Antibody variants against a bacterial SCP2 domain-containing protein

The surface covered by this antibody Fv was a mostly helical patch toward the C-terminal end of a bacterial SCP2 domain-containing protein, where hydrophobic side chains lay among polar and charged ones. All structures were computed, and every outcome came from a prediction of the interface, with nothing measured.

Target sequence: MATHKAFTQEWLDAWKQKIAGSQEYKEIAKEWEGSVGLICNADPSKNIPNPVYLFTDYWHGDVRDFLVCDETKVQTAKFIMTGDYARWKQVAKKELDATKALMQGKLKLKGDLTYVVRNVKTINKVIDLLTEVQTVWPDDV

Starting antibody: VH: QVQLVQSGAEVKKPGASVKVSCKAFGYTLDEYFMHWVRQAPGQGLEWVGWILPANGETRYAQKFQGRVTMTRDTSISTAYMELSRLRSDDTAVYYCARLMLTDDGIGFDYWGQGTMVTVSS VL: DIQMTQSPSSVSASVGDRVTIACQASQSIREWVNWYQQRPGKAPQLLIYKASNLQSGVPSRFSGSGSGTDFTLTINSLQPEDFATYYCQQAYSLPATFGGGTKLEIK

This is the structural model for those sequences.
Amino acid sequence: MATHKAFTQEWLDAWKQKIAGSQEYKEIAKEWEGSVGLICNADPSKNIPNPVYLFTDYWHGDVRDFLVCDETKVQTAKFIMTGDYARWKQVAKKELDATKALMQGKLKLKGDLTYVVRNVKTINKVIDLLTEVQTVWPDDV
Amino acid sequence: QVQLVQSGAEVKKPGASVKVSCKAFGYTLDEYFMHWVRQAPGQGLEWVGWILPANGETRYAQKFQGRVTMTRDTSISTAYMELSRLRSDDTAVYYCARLMLTDDGIGFDYWGQGTMVTVSS
Amino acid sequence: DIQMTQSPSSVSASVGDRVTIACQASQSIREWVNWYQQRPGKAPQLLIYKASNLQSGVPSRFSGSGSGTDFTLTINSLQPEDFATYYCQQAYSLPATFGGGTKLEIK
């Protein structure tokens, strides 16, 4: 099984392939419209010297562009989630529920909160599929 | 025993400002979104906006944008809503309401008792 | 913004009656409707969320149904404490919007 460094385009492509190949995702996400920007704040102590910007795009059970990008591109997303690396790692490992992370201010949302939370099954499925990507995290060195 | 306790009724003149407080008991204020909803006399319910007490982030209904400010002090478990440049049609009961989130739903599960704000000359 | 239209605006009924309140959304909201009870001089209280789920502590004589644009709240075997105004609310998108209310009066 290939191992991917987190926050690289290769890693993001592997995640996209897991989502695209999931029939359960296609059914759950039939009505989801819009892109999600993910921002990981810089943390030099965790080997993240600059912010990480990921653009992920979803449309009616399909996945479209998944891009490691810059701030200008990520700000075009319909929803933008921002947080520190420790929180993103916890979410990606299913150690922190994404909805609770929003409610506790551990992740910040720009966009329609009601839309995001009523689609929690879609969000959870996308994170479940990320756990199927063998990942080397920045602080694993 | 979740309870939201709001500040007392206020009478204001047009052009003034009002600041309503909402103190949370029985839960940690910064673990939930706090919404504000108002009700004019004899009228229905109108959403004003929300604050996330954990970090102070807010979102306001377009109608109130530029006139409403929501804040909090987590050290005393209190959220605030300030409405400025008051008009007579701002006369209403103002409620704070906690947002419930579960796998199966979203809704306002606990409400403050309401704060009557009367705007008259 | 999604408009929520309630009917009737008021209803008069006797203890023991069955009462049905309707709510219509201006676009499909799937099952994302909540119902609130507001007694005179009191704050609203959540009764039903996501069309049909009873909030903890709500008596089983209350039920909700519907999907898409048309929703109903039903009260079986009406009790004196059910004298109140009832509001539907869409939980589909911001801004949160409420129906105009249905005032239930006990004969």
């Amino acid at each position: 099984m290939a191992t991917h460094k987190a926050f690289t385009q290769e890693w993001l492509d592997a995640w996209k392939q897991k989502i695209a190949g999931s029939q359960e995702y296609k059914e759950i996400a039939k009505e989801w419209e819009g892109s999600v920007g993910l921002i990981c704040n810089a943390d030099p102590s965790k080997n993240i010297p600059n912010p990480v910007y990921l653009f992920t795009d979803y449309w009616h059970g399909d996945v479209r562009d998944f891009l490691v990008c810059d701030e200008t591109k990520v700000q075009t997303a319909k929803f933008i989630m921002t947080g520190d690396y420790a929180r993103w790692k916890q979410v990606a490992k299913k150690e922190l529920d994404a909805t609770k992370a929003l409610m506790q201010g551990k992740l910040k949302l720009k966009g329609d909160l009601t839309y995001v939370v009523r689609n929690v099954k879609t969000i959870n499925k996308v994170i479940d599929l990320l756990t199927e990507v063998q990942t080397v995290w920045p602080d694993d060195v | 025993q979740v309870q939201l306790v709001q500040s007392g009724a206020e009478v204001k003149k047009p052009g003034a400002s009002v600041k309503v407080s909402c103190k949370a008991f029985g839960y940690t204020l910064d673990e939930y979104f706090m919404h504000w909803v108002r009700q004019a006399p004899g009228q229905g319910l109108e959403w004003v906006g929300w604050i996330l007490p954990a970090n102070g982030e807010t979102r306001y209904a377009q109608k109130f944008q530029g006139r409403v400010t929501m804040t909090r002090d987590t050290s005393i478990s209190t959220a605030y809503m300030e409405l400025s440049r008051l008009r007579s049609d701002d006369t209403a009961v103002y409620y704070c309401a906690r947002l419930m989130l579960t796998d199966d739903g979203i809704g306002f599960d606990y409400w403050g008792q309401g704060t009557m704000v009367t705007v008259s000359s | 913004d999604i408009q929520m239209t309630q009917s009737p605006s008021s209803v008069s009924a006797s203890v023991g009656d069955r009462v049905t309140i309707a709510c219509q959304a201006s676009q499909s909201i799937r099952e994302w409707v909540n119902w609130y009870q507001q007694r005179p001089g009191k704050a609203p209280q959540l009764l039903i969320y996501k069309a049909s789920n009873l909030q903890s502590g709500v008596p089983s004589r209350f039920s909700g149904s519907g999907s898409g644009t048309d929703f109903t709240l039903t009260i079986n075997s009406l009790q004196p404490e059910d004298f109140a105004t009832y509001y539907c609310q869409q939980a589909y998108s911001l801004p949160a919007t409420f129906g105009g209310g249905t005032k239930l009066e006990i004969k």

Residues were numbered sequentially along each chain, without an antibody numbering scheme, and antibody residues were labelled heavy or light. Each variant was made from the running best and compared with it. The first running best was the starting antibody, which could not be placed reliably on the target.

Variant 1 was heavy D103E in CDR-H3, where the aspartate had no assignable contacts because the starting complex was so uncertain. It was predicted to bind more tightly and became the running best. The antibody now took up a defined position, with the glutamate against target V120. Since the charge was unchanged, the extra methylene probably supplied useful reach and some nonpolar surface.

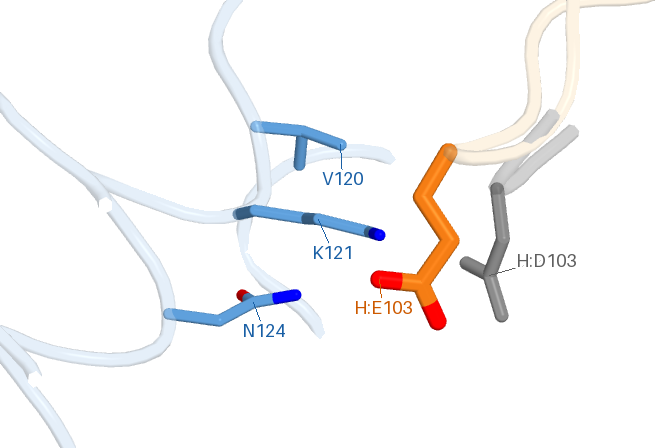
Heavy D103E with target V120, K121 and N124, showing the old side chain in gray, the new one in orange and target residues in blue. Here and below, any dashes link polar atoms that lie close in one sampled model; the text goes by what most predictions agree on, which may be fewer bonds.

Variant 2, light Y92F, altered a CDR-L3 tyrosine that lay against target R118 and hydrogen-bonded to it through the backbone. The mutation was predicted to be harmless but offered no advantage, and it was not kept. Phenylalanine preserved both interactions and added a backbone hydrogen bond to target T114, while heavy I106 lost contact with target R118. The tyrosine hydroxyl appeared to contribute little.

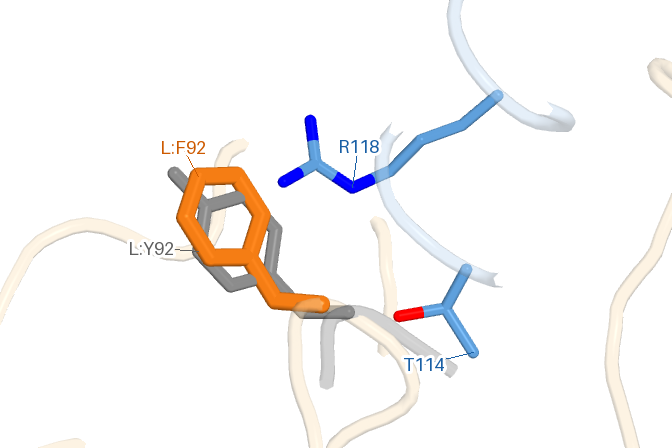
Light Y92F with target T114 and R118.

In variant 3, heavy L101V shortened a CDR-H3 leucine that touched target M103 and V117. The result was a predicted gain, and it was carried forward. Valine kept both hydrophobic partners. Elsewhere, heavy E103 gained packing and a hydrogen bond with target N124, heavy E31 met target Q104, and heavy I106 drew back from target R118. The smaller, beta-branched residue may have let the loop settle where its neighbours interacted better.

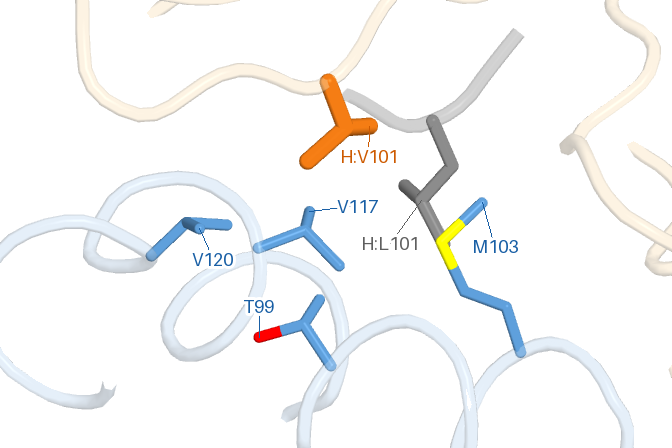
Heavy L101V among target T99, M103, V117 and V120.

Variant 4 combined heavy T102V + heavy I106L, both in CDR-H3. The threonine had only grazed target V120, and the isoleucine had been in marginal contact with target V117 and R118. This variant was predicted to bind far more weakly and was set aside. No dependable binding geometry remained, so contacts could not explain the loss. The threonine hydroxyl or the isoleucine branching may have supported the loop's shape, but neither mutation was tried alone.

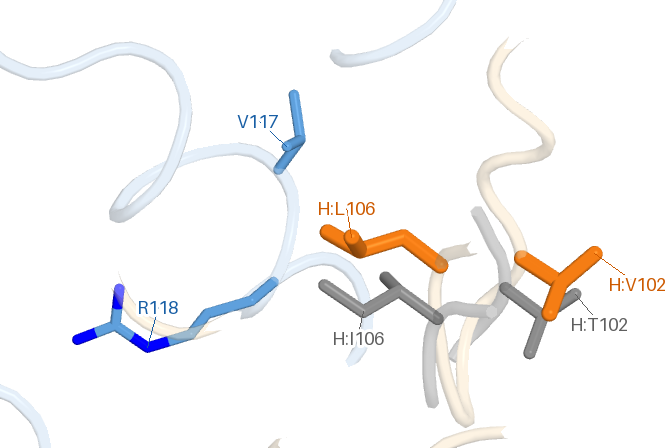
Heavy T102V + heavy I106L with target V117 and R118.

Variant 5 introduced heavy E31D in CDR-H1, where the glutamate rested against target Q104. The mutation was predicted to be helpful and joined the running best. Aspartate stayed against that glutamine and also formed a hydrogen bond to it. The shorter side chain probably held its carboxylate at a better distance from the amide, with less flexibility to lose on binding.

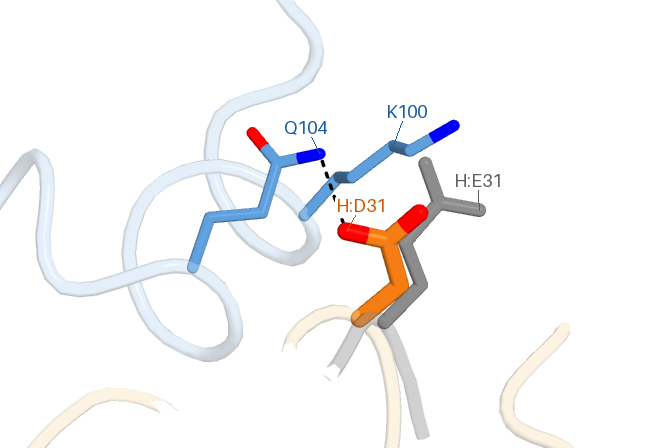
Heavy E31D beside target K100 and Q104.

Variant 6, heavy A54L, enlarged a CDR-H2 alanine that also lay against target Q104. A large predicted loss followed, and alanine was retained. With leucine, the antibody could no longer be positioned with confidence. A plausible reading was that the methyl group sat in a tight space that could not accept a longer, branched side chain.

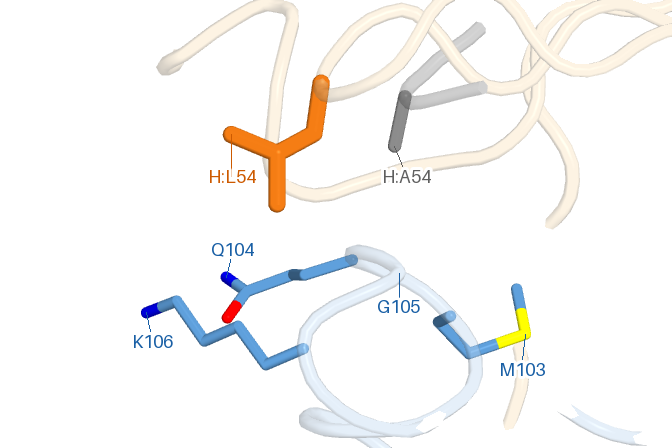
Heavy A54L with target M103, Q104, G105 and K106.

Variant 7 was heavy E103N. By this point the glutamate lay along target V120, K121 and N124 and hydrogen-bonded to N124. The variant was predicted to bind more weakly and was dropped. Asparagine kept the hydrogen bond and the contact with target K121 but no longer packed against V120 or N124. Heavy Y32 also lost target M103, while heavy I106 regained target R118. Both aspartate and asparagine had now fared worse than glutamate, suggesting that length mattered, although charge near the target lysine may also have contributed.

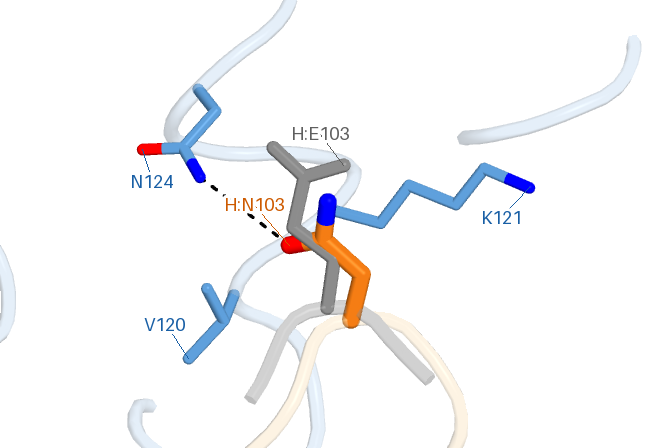
Heavy E103N with target V120, K121 and N124.

In variant 8, heavy F33L replaced a CDR-H1 phenylalanine in contact with target M103 and L113. Tighter binding was predicted, making this the running best. Leucine held the same partners, while heavy W50 came against target L113 and heavy I106 against target V117. In exchange, heavy Y32 and heavy V101 lost contact with target M103. Removing the rigid ring probably allowed the surrounding loops to fit the hydrophobic patch better.

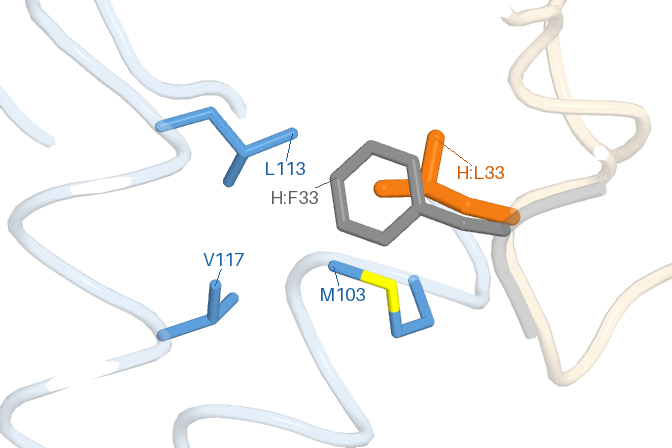
Heavy F33L against target M103, L113 and V117.

Variant 9 repeated light Y92F on the updated antibody, whose tyrosine still packed against target R118 and made a backbone hydrogen bond to it. Predicted binding was essentially unchanged, and tyrosine stayed. Phenylalanine reproduced both interactions, again suggesting that the ring and backbone did the work at this position.

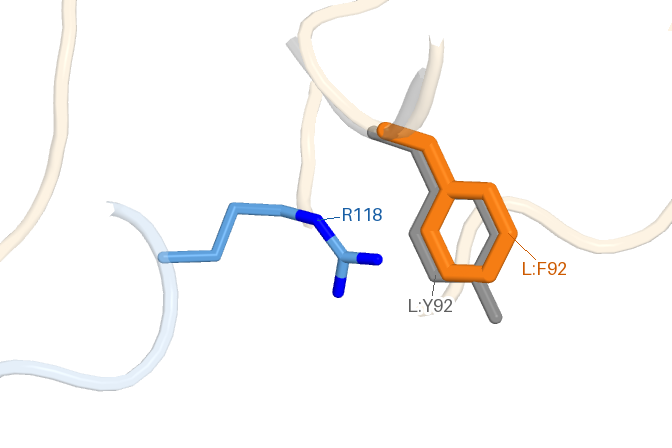
Light Y92F beside target R118.

Variant 10 paired heavy L52T + heavy I106P. The CDR-H2 leucine had touched target M103, and the CDR-H3 isoleucine target V117 and R118. The pair was predicted to be very harmful and was not adopted. Threonine made no consistent contact with the target, whereas proline retained both of the isoleucine's partners. Lost hydrophobic cover over the methionine was one likely cost and proline's restriction of the backbone another, but their shares could not be separated.

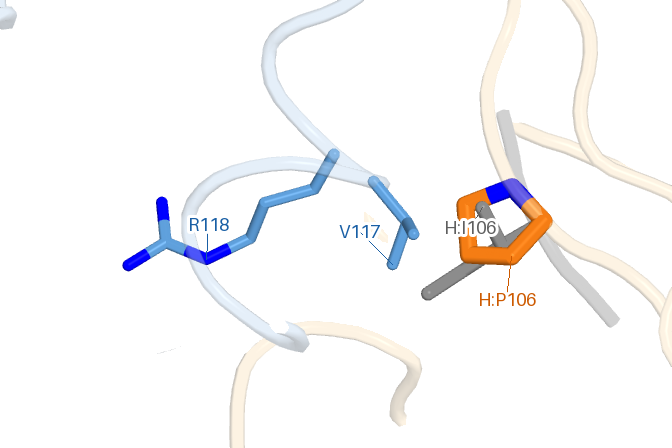
Heavy I106P with target V117 and R118.

Variant 11, heavy A54S, added a hydroxyl to the alanine beside target Q104. It was predicted to bind about as tightly as the running best, which remained in place. Serine kept that contact and hydrogen-bonded to the backbone of target M103. It seemed small enough to fit, and the new bond may only have repaid the cost of taking the hydroxyl out of water.

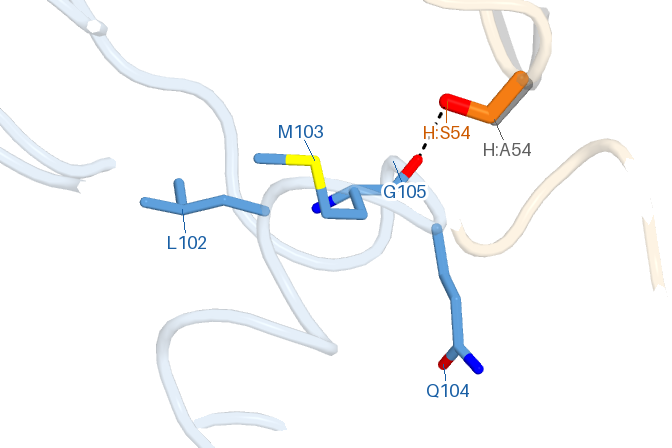
Heavy A54S with target L102, M103, Q104 and G105.

Variant 12 carried heavy D31K + heavy W50R, replacing the aspartate bonded to target Q104 and a CDR-H2 tryptophan resting on target L113. It brought a predicted loss, and neither mutation was kept. Lysine touched the glutamine without a hydrogen bond, and arginine scarcely reached the leucine. Heavy V101 regained target M103, and light R30 was no longer close to the like-charged target R118, but these shifts did not compensate. Either weakened interaction could have been responsible, as could adding positive charge opposite an already basic surface.

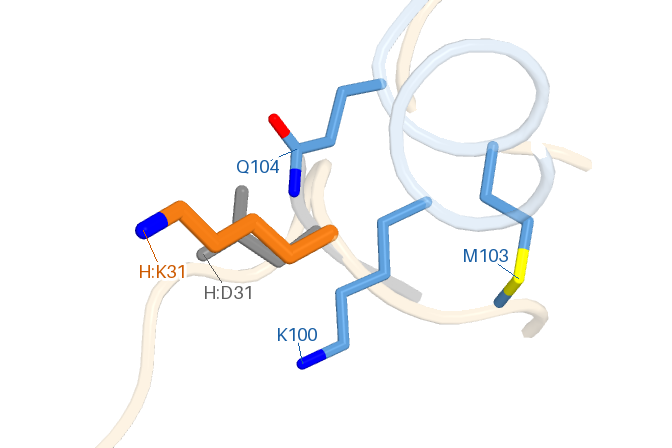
Heavy D31K with target K100, M103 and Q104.

In variant 13, heavy A54Q put a long polar side chain in place of the alanine that touched target Q104. Much weaker binding was predicted, so the running best stood. Glutamine spread across target M103, Q104 and G105, and light L94 reached target T114. However, packing was lost between heavy W50 and target L113, heavy I106 and target V117, and light Y92 and target R118. Taken with the leucine and serine variants, this suggested a size limit, with a bulky residue levering the antibody away from its other contacts.

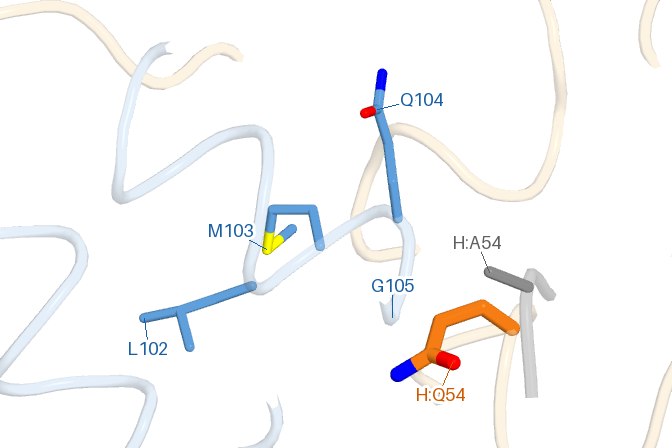
Heavy A54Q with target L102, M103, Q104 and G105.

Variant 14 was light R30A in CDR-L1, where the arginine touched target E31 but also lay near the positive charge of target R118. The mutation was predicted to be neutral and was not carried forward. Alanine had no lasting contact with the target. The loss of an attraction and the relief of a repulsion may have roughly cancelled.

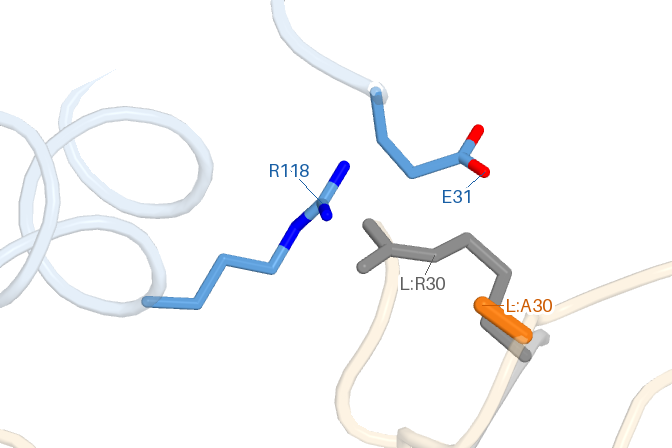
Light R30A with target E31 and R118.

Variant 15 joined heavy D30T + light A96F. The CDR-H1 aspartate had only brushed target M103 and Q104, and the CDR-L3 alanine had no regular partner on the target. The variant was predicted to bind more tightly, and both mutations entered the running best. Threonine remained as peripheral as the aspartate, while phenylalanine reached target T114. The ring may have filled an empty space at the interface, but a contribution from the threonine could not be excluded because the two were changed together.

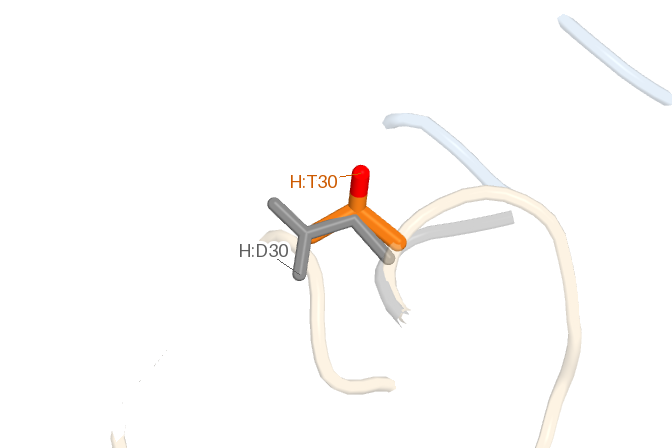
Heavy D30T, with no target residue near enough to be drawn.

Variant 16 consisted of heavy D31E + light A91G. The aspartate had hydrogen-bonded to target Q104, and the CDR-L3 alanine had lightly touched target T114 and R118. The combination was predicted to be harmful and was discarded. Glutamate lay against the glutamine without the hydrogen bond, and glycine remained at the margin of the same target residues. This agreed with the earlier preference for aspartate at heavy position 31, although glycine might also have loosened its loop.

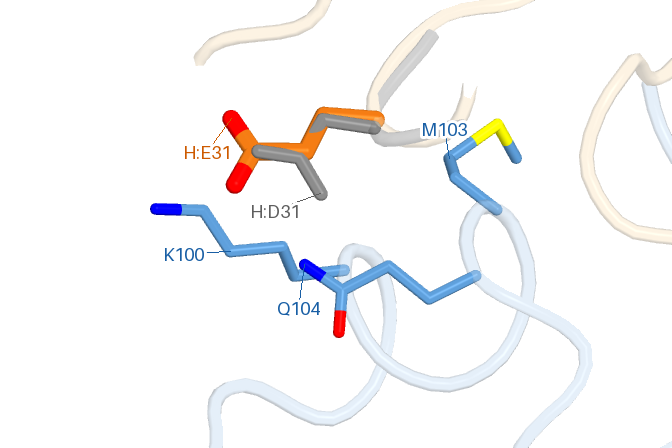
Heavy D31E with target K100, M103 and Q104.

The best design overall was variant 15, which carried heavy D30T + E31D + F33L + L101V + D103E and light A96F. It was predicted to bind far more tightly than the starting antibody, and its interface was modelled with confidence.

Final antibody: VH: QVQLVQSGAEVKKPGASVKVSCKAFGYTLTDYLMHWVRQAPGQGLEWVGWILPANGETRYAQKFQGRVTMTRDTSISTAYMELSRLRSDDTAVYYCARLMVTEDGIGFDYWGQGTMVTVSS VL: DIQMTQSPSSVSASVGDRVTIACQASQSIREWVNWYQQRPGKAPQLLIYKASNLQSGVPSRFSGSGSGTDFTLTINSLQPEDFATYYCQQAYSLPFTFGGGTKLEIK

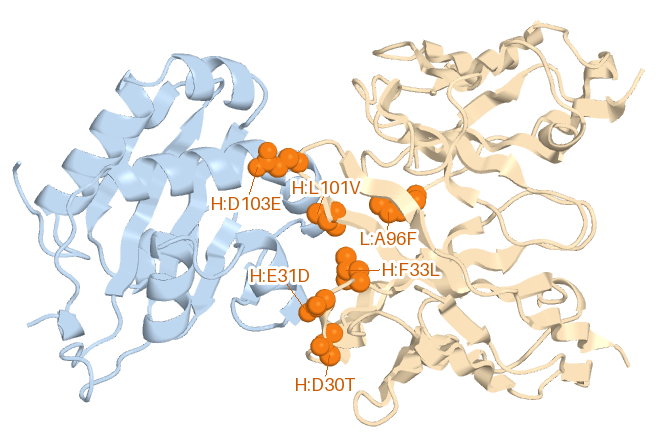
The whole final complex, with the target in pale blue, the antibody in pale orange and the side chains that differ from the start as orange spheres.

The predictions favored a hydrophobic centre built from the heavy chain. Heavy L33, W50 and L52 together covered target M103 and L113, heavy V101 met target T99 and V117, and heavy I106 also lay on V117. Moderate size suited this patch, with leucine preferred to phenylalanine at heavy 33 and valine to leucine at heavy 101. At its edges, the favored residues were hydrogen-bonding acids of matched length: a short aspartate at heavy 31 for target Q104, and a longer glutamate at heavy 103 running along target V120 and K121 to N124. The light chain supplied aromatic rings, with light W32 and either tyrosine or phenylalanine at light 92 against target R118, and light F96 against target T114. Light R30 formed a salt bridge with target E31 in the final model, though it had seemed dispensable earlier.

The clearest thing to avoid was bulk at heavy 54, where only alanine and serine were tolerated among the residues tried. Less specifically, because the evidence came from paired mutations, the predictions argued against basic residues at heavy 31 and 50, a small polar residue at heavy 52, and disturbance of heavy T102 and I106, where even a conservative pair of replacements brought a large predicted loss.